Student: A methionine sits among lysines on one helix of this target, a DUF3854 domain-containing protein from Bacillaceae. How does a minibinder approach that surface?

The target is: MGSGYLNRYGLRCHTFSSAKKPEGTGSGNPAPIHVAVPTSKLKEWKEGVSLKARTVWLSEGPLKCDIASDCIGKLYNPLEIDDIGDIFLALPGAGAWRLALPVLKEMGVEQVNICFDADAVSNVYVKKHLMECAKGLKEEGYRANLVLWNEDEAKGIDDLFIKNRLPHIKKLF

The starting binder is: MIIEKWLEATLVVDEILENIDLLKDKKVRKEFKEISEWLKELEKSDDPMIKLLGKIGLKNVKKVEKKAQ

Co-folded model of the target and the binder:
Amino acid sequence: MGSGYLNRYGLRCHTFSSAKKPEGTGSGNPAPIHVAVPTSKLKEWKEGVSLKARTVWLSEGPLKCDIASDCIGKLYNPLEIDDIGDIFLALPGAGAWRLALPVLKEMGVEQVNICFDADAVSNVYVKKHLMECAKGLKEEGYRANLVLWNEDEAKGIDDLFIKNRLPHIKKLF
Amino acid sequence: MIIEKWLEATLVVDEILENIDLLKDKKVRKEFKEISEWLKELEKSDDPMIKLLGKIGLKNVKKVEKKAQ
Repeated sequence: MGSGYLNRYGLRCHTFSSAKKPEGTGSGNPAPIHVAVPTSKLKEWKEGVSLKARTVWLSEGPLKCDIASDCIGKLYNPLEIDDIGDIFLALPGAGAWRLALPVLKEMGVEQVNICFDADAVSNVYVKKHLMECAKGLKEEGYRANLVLWNEDEAKGIDDLFIKNRLPHIKKLF
Repeated sequence: MIIEKWLEATLVVDEILENIDLLKDKKVRKEFKEISEWLKELEKSDDPMIKLLGKIGLKNVKKVEKKAQ
């Protein structure tokens, strides 16, 4: 297992396949995925300890995910954090959800909050990716929730959290 | 589960919105009507997320209806 999980800004993305430092030569290796961890957890992390989480959020945009990750502890009851999750995996796009699978396995994840932008369920192409992601997560044995909120409140989850508003989180399967 | 059913149902609505000529098929019109009625029932739910799902789905139903005029 790699020890590269602990930089909230993606400087130390999970590196299952990137040890060779590709320079765009097309090896077929997946790009590193950004793991957004709350600042408080980064301060408490000890080198050599694998990052573990029961629940993670699957979203897009590394900076948005960093912001959202830091907001969780301010918005949710501390007793709920393990189930709600405060770590975000930032995909480069909804269609790239398979890049998360090795990271989910390494972290020991049991439950995934699928958290694309608020308008994802209104865009036919993004919705198809979301449905493929959900099916893939189910096939891999994960529990999954859909995260949903009114797009009039915010486009991204980070903006919603900054406004001190919570999304709906419901079991998808 | 209701979320999976909602995703599948609204995908049908979205595809009709992208190609309105699908409504020339009687089976498609029947399915669209059934989905619309089901989404209206969701909007009446006491569960805030289920209610929101109904509202979101009905936005595209209304777009289909307007485009079909």

Tutor: The binder's first helix lies against that methionine, Met131, while its fourth covers the target strands around Leu148 and His168. Below, residues numbered above 120 are the target's, and all mutations are in the binder. Every structure and binding change here is a computational prediction, not an observation. Each variant is compared with the parent, the best design so far.

Student: Leu11 rests against Lys127, Lys128 and Met131. What does Leu11Pro do?

Tutor: It is predicted to impair binding. Proline only grazes Lys127, and probably strains the helix too.

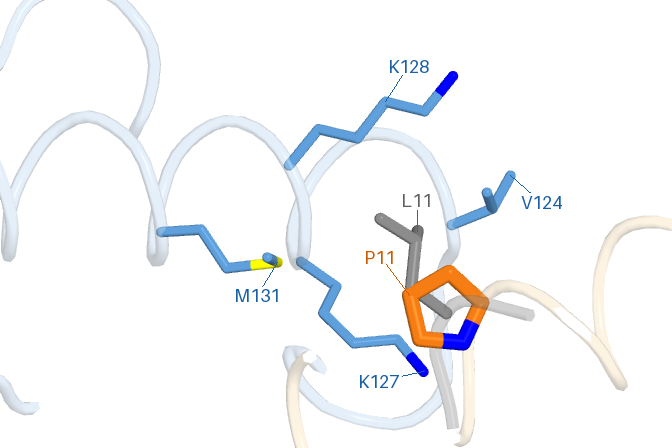
Leu11Pro near Lys127, Lys128 and Met131, with the old side chain gray, the new one orange and target residues blue. The close-ups each come from a single predicted structure, whose polar contacts are dashed; the text follows the consensus of the predictions, so the two can differ.

Student: And Glu8Arg, where the glutamate just brushes Met131?

Tutor: That is expected to help, and becomes the parent. Arginine makes equally little contact, so the cause is unclear. Elsewhere, binder Lys59 gains a salt bridge to Glu151, while Asp47 loses one to Lys170.

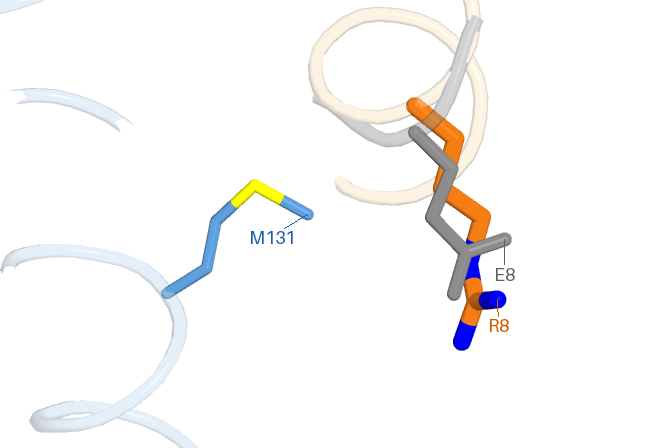
Glu8Arg beside Met131.

Student: What about Leu11Ile, Met49Leu and Lys55Phe together? Leu11 has its three partners, Met49 touches Leu148, His168 and Lys170, and Lys55 pairs with Asp152.

Tutor: The modelled interaction gets weaker. Ile11 loses Met131, Leu49 loses Leu148, and Phe55 trades the salt bridge for contact with Asn150. Any of these losses could matter.

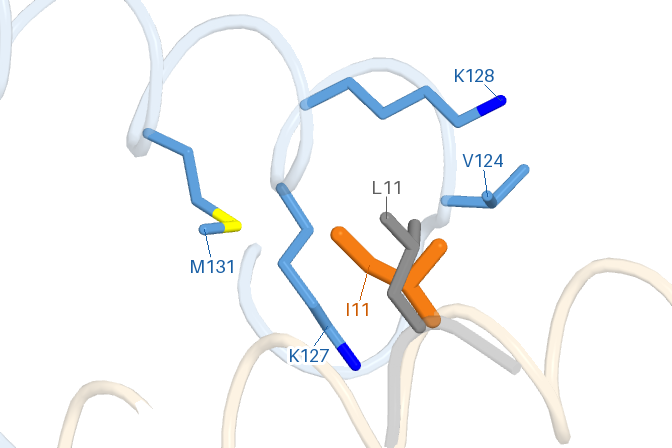
Leu11Ile with Val124, Lys127, Lys128 and Met131.

Student: Take Glu4Met, Arg8Glu and Leu52Tyr. Glu4 has no steady partner, Arg8 skims Met131, and Leu52 lies on Leu148, Trp149 and Asn150.

Tutor: They are predicted to stabilize the complex, and all carry forward. Met4 reaches Met131, Ala134 and Leu172, Glu8 leans on Met131, and Tyr52 keeps Asn150 while hydrogen-bonding to the Glu151 backbone. Covering that nonpolar patch and adding a hydrogen bond may both contribute.

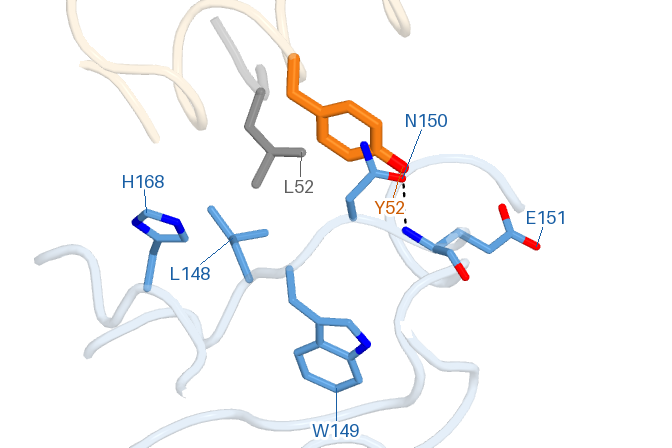
Leu52Tyr among Leu148, Trp149, Asn150 and Glu151.

Student: How do Ile3Arg, Glu8Leu and Met49Asn fare? Ile3 contacts Leu146, Lys170 and Leu172, Glu8 contacts Met131, and Met49 now covers Leu148, Trp149 and His168.

Tutor: They are expected to reduce affinity sharply, and no reliable bound structure emerges. Putting polar groups into two largely nonpolar contacts is a plausible cause.

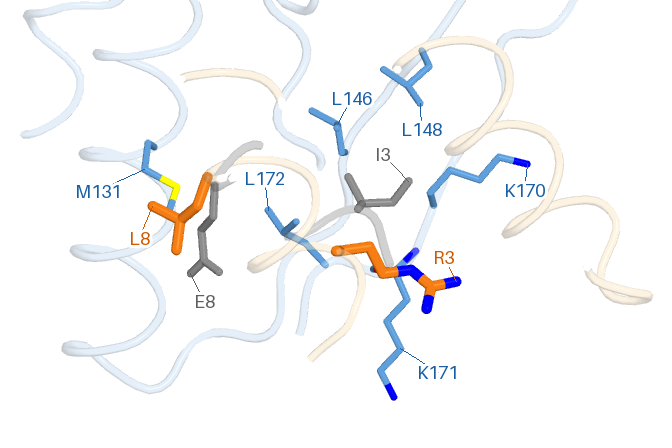
Ile3Arg and Glu8Leu near Met131, Leu146, Lys170 and Leu172.

Student: And Met4Val, Trp6Val and Pro48Thr? Met4 sits on its nonpolar patch, Trp6 meets Val121 and Lys127, and Pro48 grazes His168.

Tutor: The set is expected to hurt. Val4 keeps only Leu172, and neither Val6 nor Thr48 holds a steady contact. The valines seem too short to reach as far.

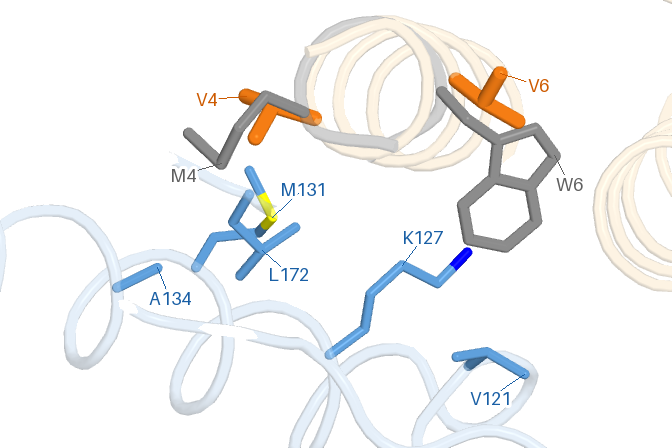
Met4Val and Trp6Val with Val121, Lys127, Met131, Ala134 and Leu172.

Student: Suppose we make Thr10Trp, Met49Phe and Leu53Tyr. Thr10 hydrogen-bonds to Lys127, while Met49 and Leu53 share Leu148, and Leu53 also meets Val121.

Tutor: That is predicted to destabilize the complex severely, leaving its arrangement uncertain. Three added aromatic side chains may overcrowd the interface.

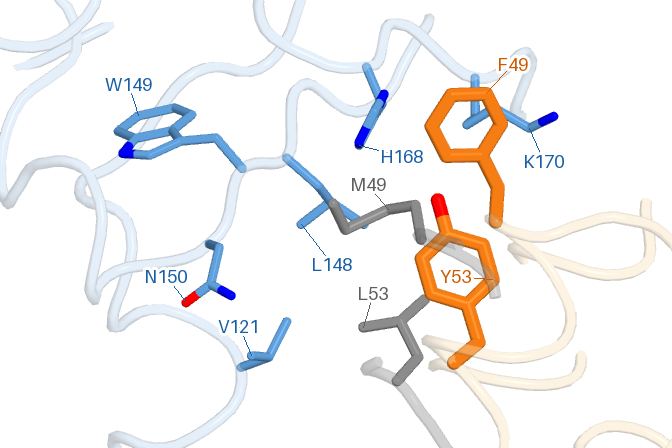
Met49Phe and Leu53Tyr around Val121, Leu148, Trp149 and His168.

Student: What of Thr10Tyr, Tyr52Leu and Ile56Gln? Thr10 and Tyr52 bond to Lys127 and Glu151 respectively, and Ile56 lightly touches Val121 and Ser122.

Tutor: The modelled interaction gets much weaker, again without a trustworthy structure. Replacing both hydrogen-bonding residues could be responsible, though the mutations cannot be separated.

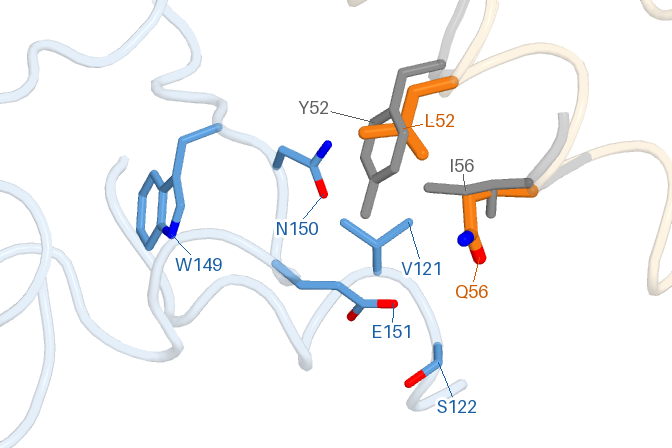
Tyr52Leu and Ile56Gln near Val121, Ser122, Asn150 and Glu151.

Student: How about Leu11Trp alone, where leucine spans Lys127, Lys128 and Met131?

Tutor: It is predicted to impair binding greatly. Tryptophan keeps Lys128 and Met131 but loses Lys127, and Glu8 leaves Met131. The large ring probably forces the helix out of position.

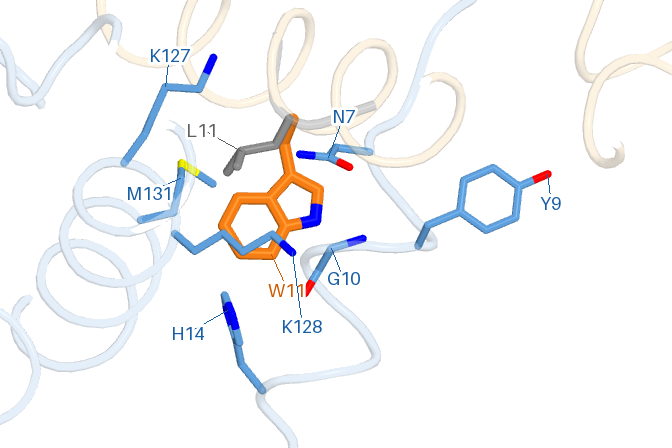
Leu11Trp near Lys127, Lys128 and Met131, with the old binder overlaid on the new pose.

Student: Consider Ile3Val, Met4Trp and Met49Ile. Ile3 touches Leu146, Lys170 and Leu172; Met4 touches Met131, Ala134 and Leu172; Met49 touches Leu148, Trp149 and His168.

Tutor: Together they are expected to enhance affinity, giving the new parent. All those contacts persist, while Val3 adds Leu148 and Trp4 adds Lys135 and Phe173. The broad ring plausibly covers more nonpolar surface, but the credit belongs to the group.

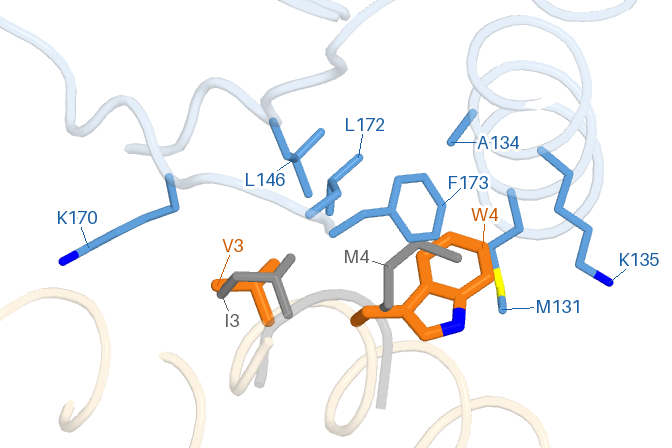
Met4Trp and Ile3Val against Met131, Ala134, Lys135, Leu146, Leu172 and Phe173.

Student: Val3 now nestles among three leucines and Lys170. What happens with Val3Lys?

Tutor: It is expected to hurt badly. Lysine retains Leu146 and Lys170 but loses Leu148 and Leu172. A positive charge likely suits neither the leucines nor the neighboring lysine, which also fits the earlier variant with arginine here.

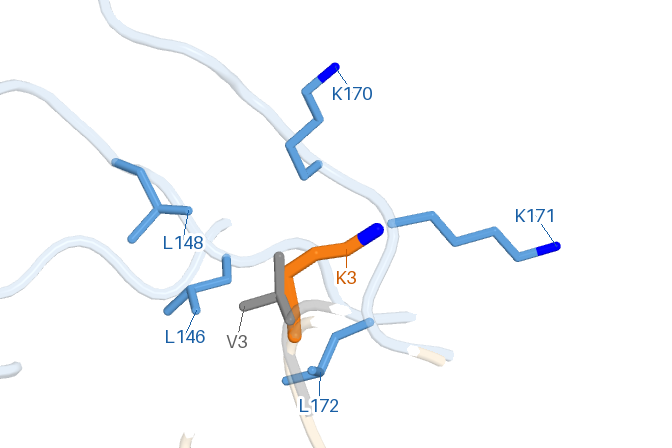
Val3Lys beside Leu146, Leu148, Lys170 and Leu172.

Student: And Met1Gly, Trp4Glu and Ser36Thr? Met1 touches Phe173, Trp4 stretches from Met131 to Phe173, and Ser36 has no steady partner.

Tutor: The modelled interaction gets far weaker. Glu4 merely brushes Leu172, and Gly1 and Thr36 hold nothing. Uncovering the nonpolar patch is the likeliest explanation.

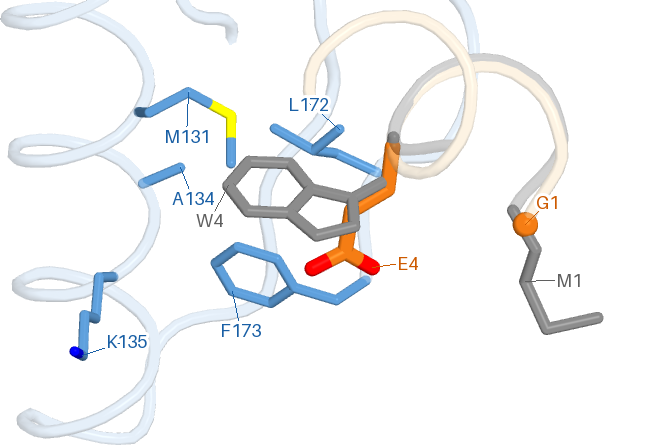
Trp4Glu and Met1Gly with Met131, Ala134, Leu172 and Phe173.

Student: What about Trp6Phe, Leu11Phe and Ile49Leu? Trp6 meets Val121, Leu11 meets Lys127 and Lys128, and Ile49 meets Leu148, Trp149 and His168.

Tutor: They are predicted to destabilize the complex. Phe6 keeps Val121 and Phe11 even adds Val124 and Met131, but Leu49 exchanges Trp149 for Lys170. Asp47 also loses its salt bridge to Lys170, which had returned in the parent. Those losses may outweigh the gains.

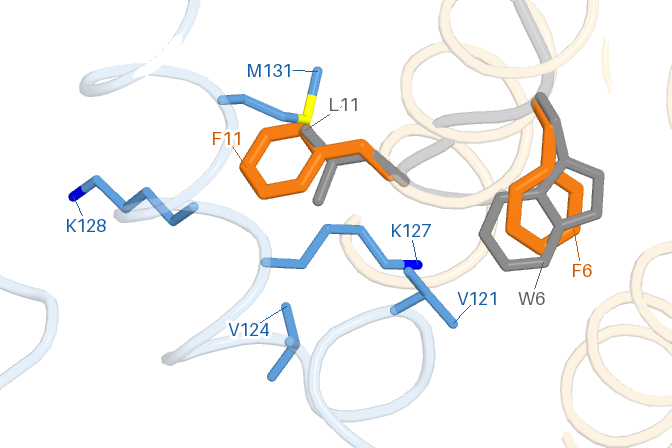
Leu11Phe and Trp6Phe near Val121, Val124, Lys127, Lys128 and Met131.

Student: Take Val3Ile, Trp38Phe and Ile49Gln. Val3 and Ile49 both reach Leu148, and Trp38 has no steady target contact.

Tutor: They are expected to reduce affinity substantially. Both positions lose Leu148, Phe38 stays uninvolved, and Tyr52 lets go of Asn150 and Glu151. Gln49 hydrogen-bonds to His168, apparently a poor trade for nonpolar packing.

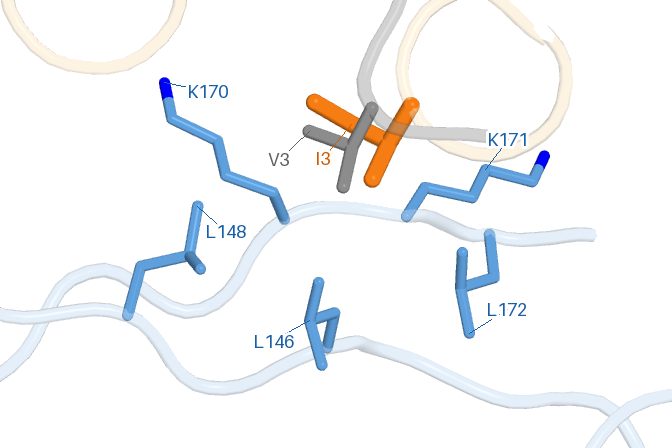
Val3Ile among Leu146, Leu148, Lys170 and Leu172.

Student: What does Ile49Leu do by itself, replacing the isoleucine on Leu148, Trp149 and His168?

Tutor: It is predicted to impair binding. Again leucine swaps Trp149 for Lys170, and the Asp47 salt bridge disappears. The two side chains are isomers, so shape seems to matter here, and this mutation could account for the decline in the variant with Phe6 and Phe11.

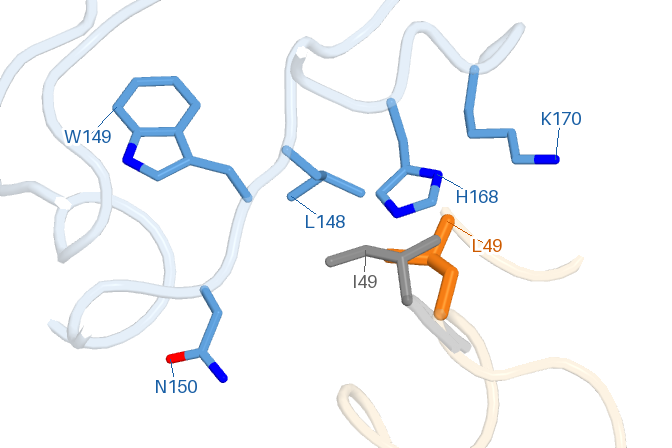
Ile49Leu with Leu148, Trp149, His168 and Lys170.

Student: And Thr10Ala, Leu11Asp and Tyr52Thr? Thr10 bonds to Lys127, Leu11 lies along Lys127 and Lys128, and Tyr52 holds Asn150 and Glu151.

Tutor: That is expected to hurt considerably. Ala10 touches Lys127 without a hydrogen bond, Thr52 has no steady partner, and Asp11 only skims Met131. Despite its charge, aspartate pairs with neither lysine, suggesting that their carbon chains are what position 11 uses.

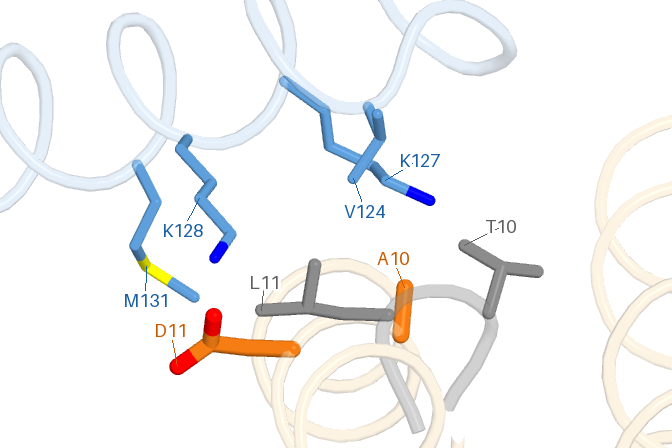
Leu11Asp and Thr10Ala near Val124, Lys127, Lys128 and Met131.

Student: How do Leu7Ser, Ile49Thr and Leu53Phe fare? Leu7 rests on Lys127 and Met131, and both Ile49 and Leu53 rest on Leu148.

Tutor: They are predicted to destabilize the complex strongly, with no dependable bound structure. Smaller polar residues probably strip packing from both helices, and phenylalanine may crowd Leu148.

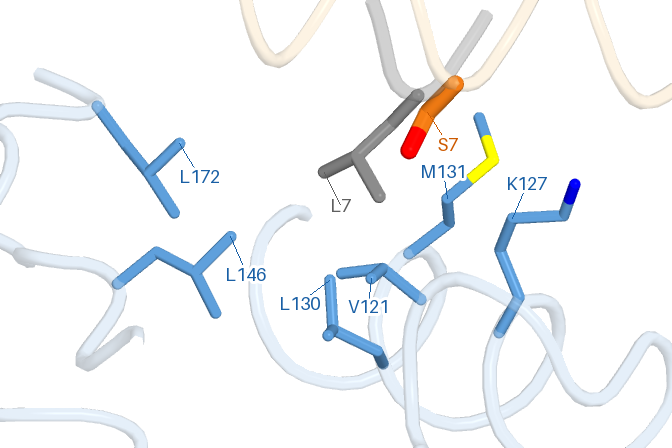
Leu7Ser near Lys127, Leu130 and Met131.

Student: What about Glu8Phe, Glu15Tyr and Glu18Arg? Glu8 grazes Met131, Glu15 has no steady partner, and Glu18 grazes Val124.

Tutor: The modelled interaction gets weaker. Phe8 settles on Met131 and Lys135, Tyr15 finds nothing, and Arg18 brushes Val124 and Tyr125. These contacts do not explain the decline, though removing three negative charges near a lysine-rich surface might.

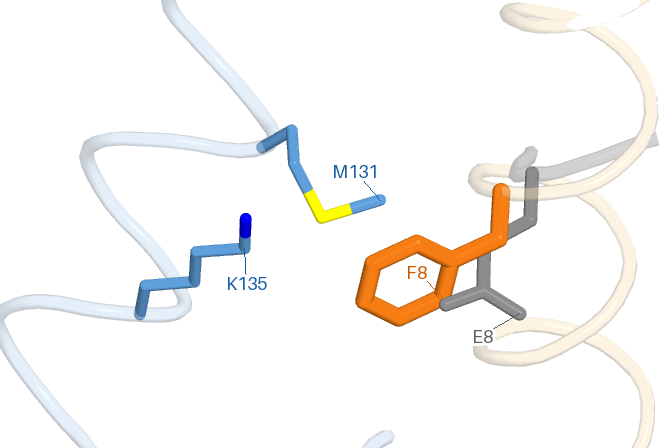
Glu8Phe beside Met131 and Lys135.

Student: So which design comes out best?

Tutor: The one carrying Ile3Val, Glu4Trp, Met49Ile and Leu52Tyr, with position 8 back at glutamate. It is predicted to bind far better than the start, and its modelled interface is confident.

Its sequence is: MIVWKWLEATLVVDEILENIDLLKDKKVRKEFKEISEWLKELEKSDDPIIKYLGKIGLKNVKKVEKKAQ

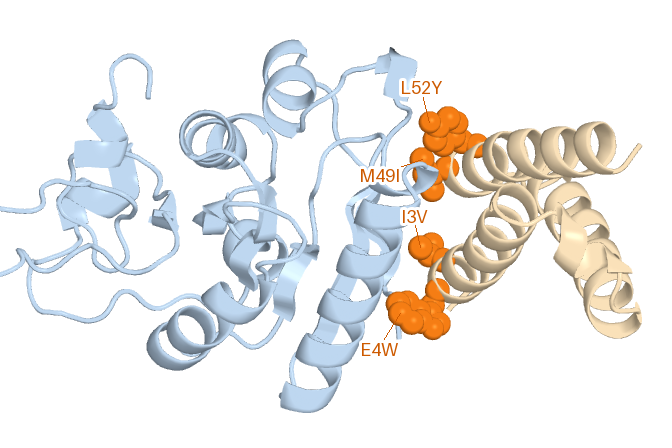
The final complex, with the target pale blue, the binder pale orange and side chains that differ from the start as orange spheres.

Student: What does this target want from a binder?

Tutor: On the first helix, the predictions favor a compact nonpolar residue at position 3 among Leu146, Leu148 and Leu172, and a broad aromatic at 4 between Met131 and Phe173. Trp6 covers Val121, leucines at 7 and 11 lie along the target helix, and Thr10 and Asp14 give Lys127 polar partners. Across the strands, they favor isoleucine at 49 and leucine at 53 on Leu148, tyrosine at 52 reaching the Glu151 backbone, and Asp47 paired with Lys170.

They disfavor positive charge at 3, proline or tryptophan at 11, and leucine in place of Ile49. With less certainty, because those mutations came in groups, they also disfavor short side chains at 4, polar ones at 7 or 49, and aromatic rings at 10 or 53.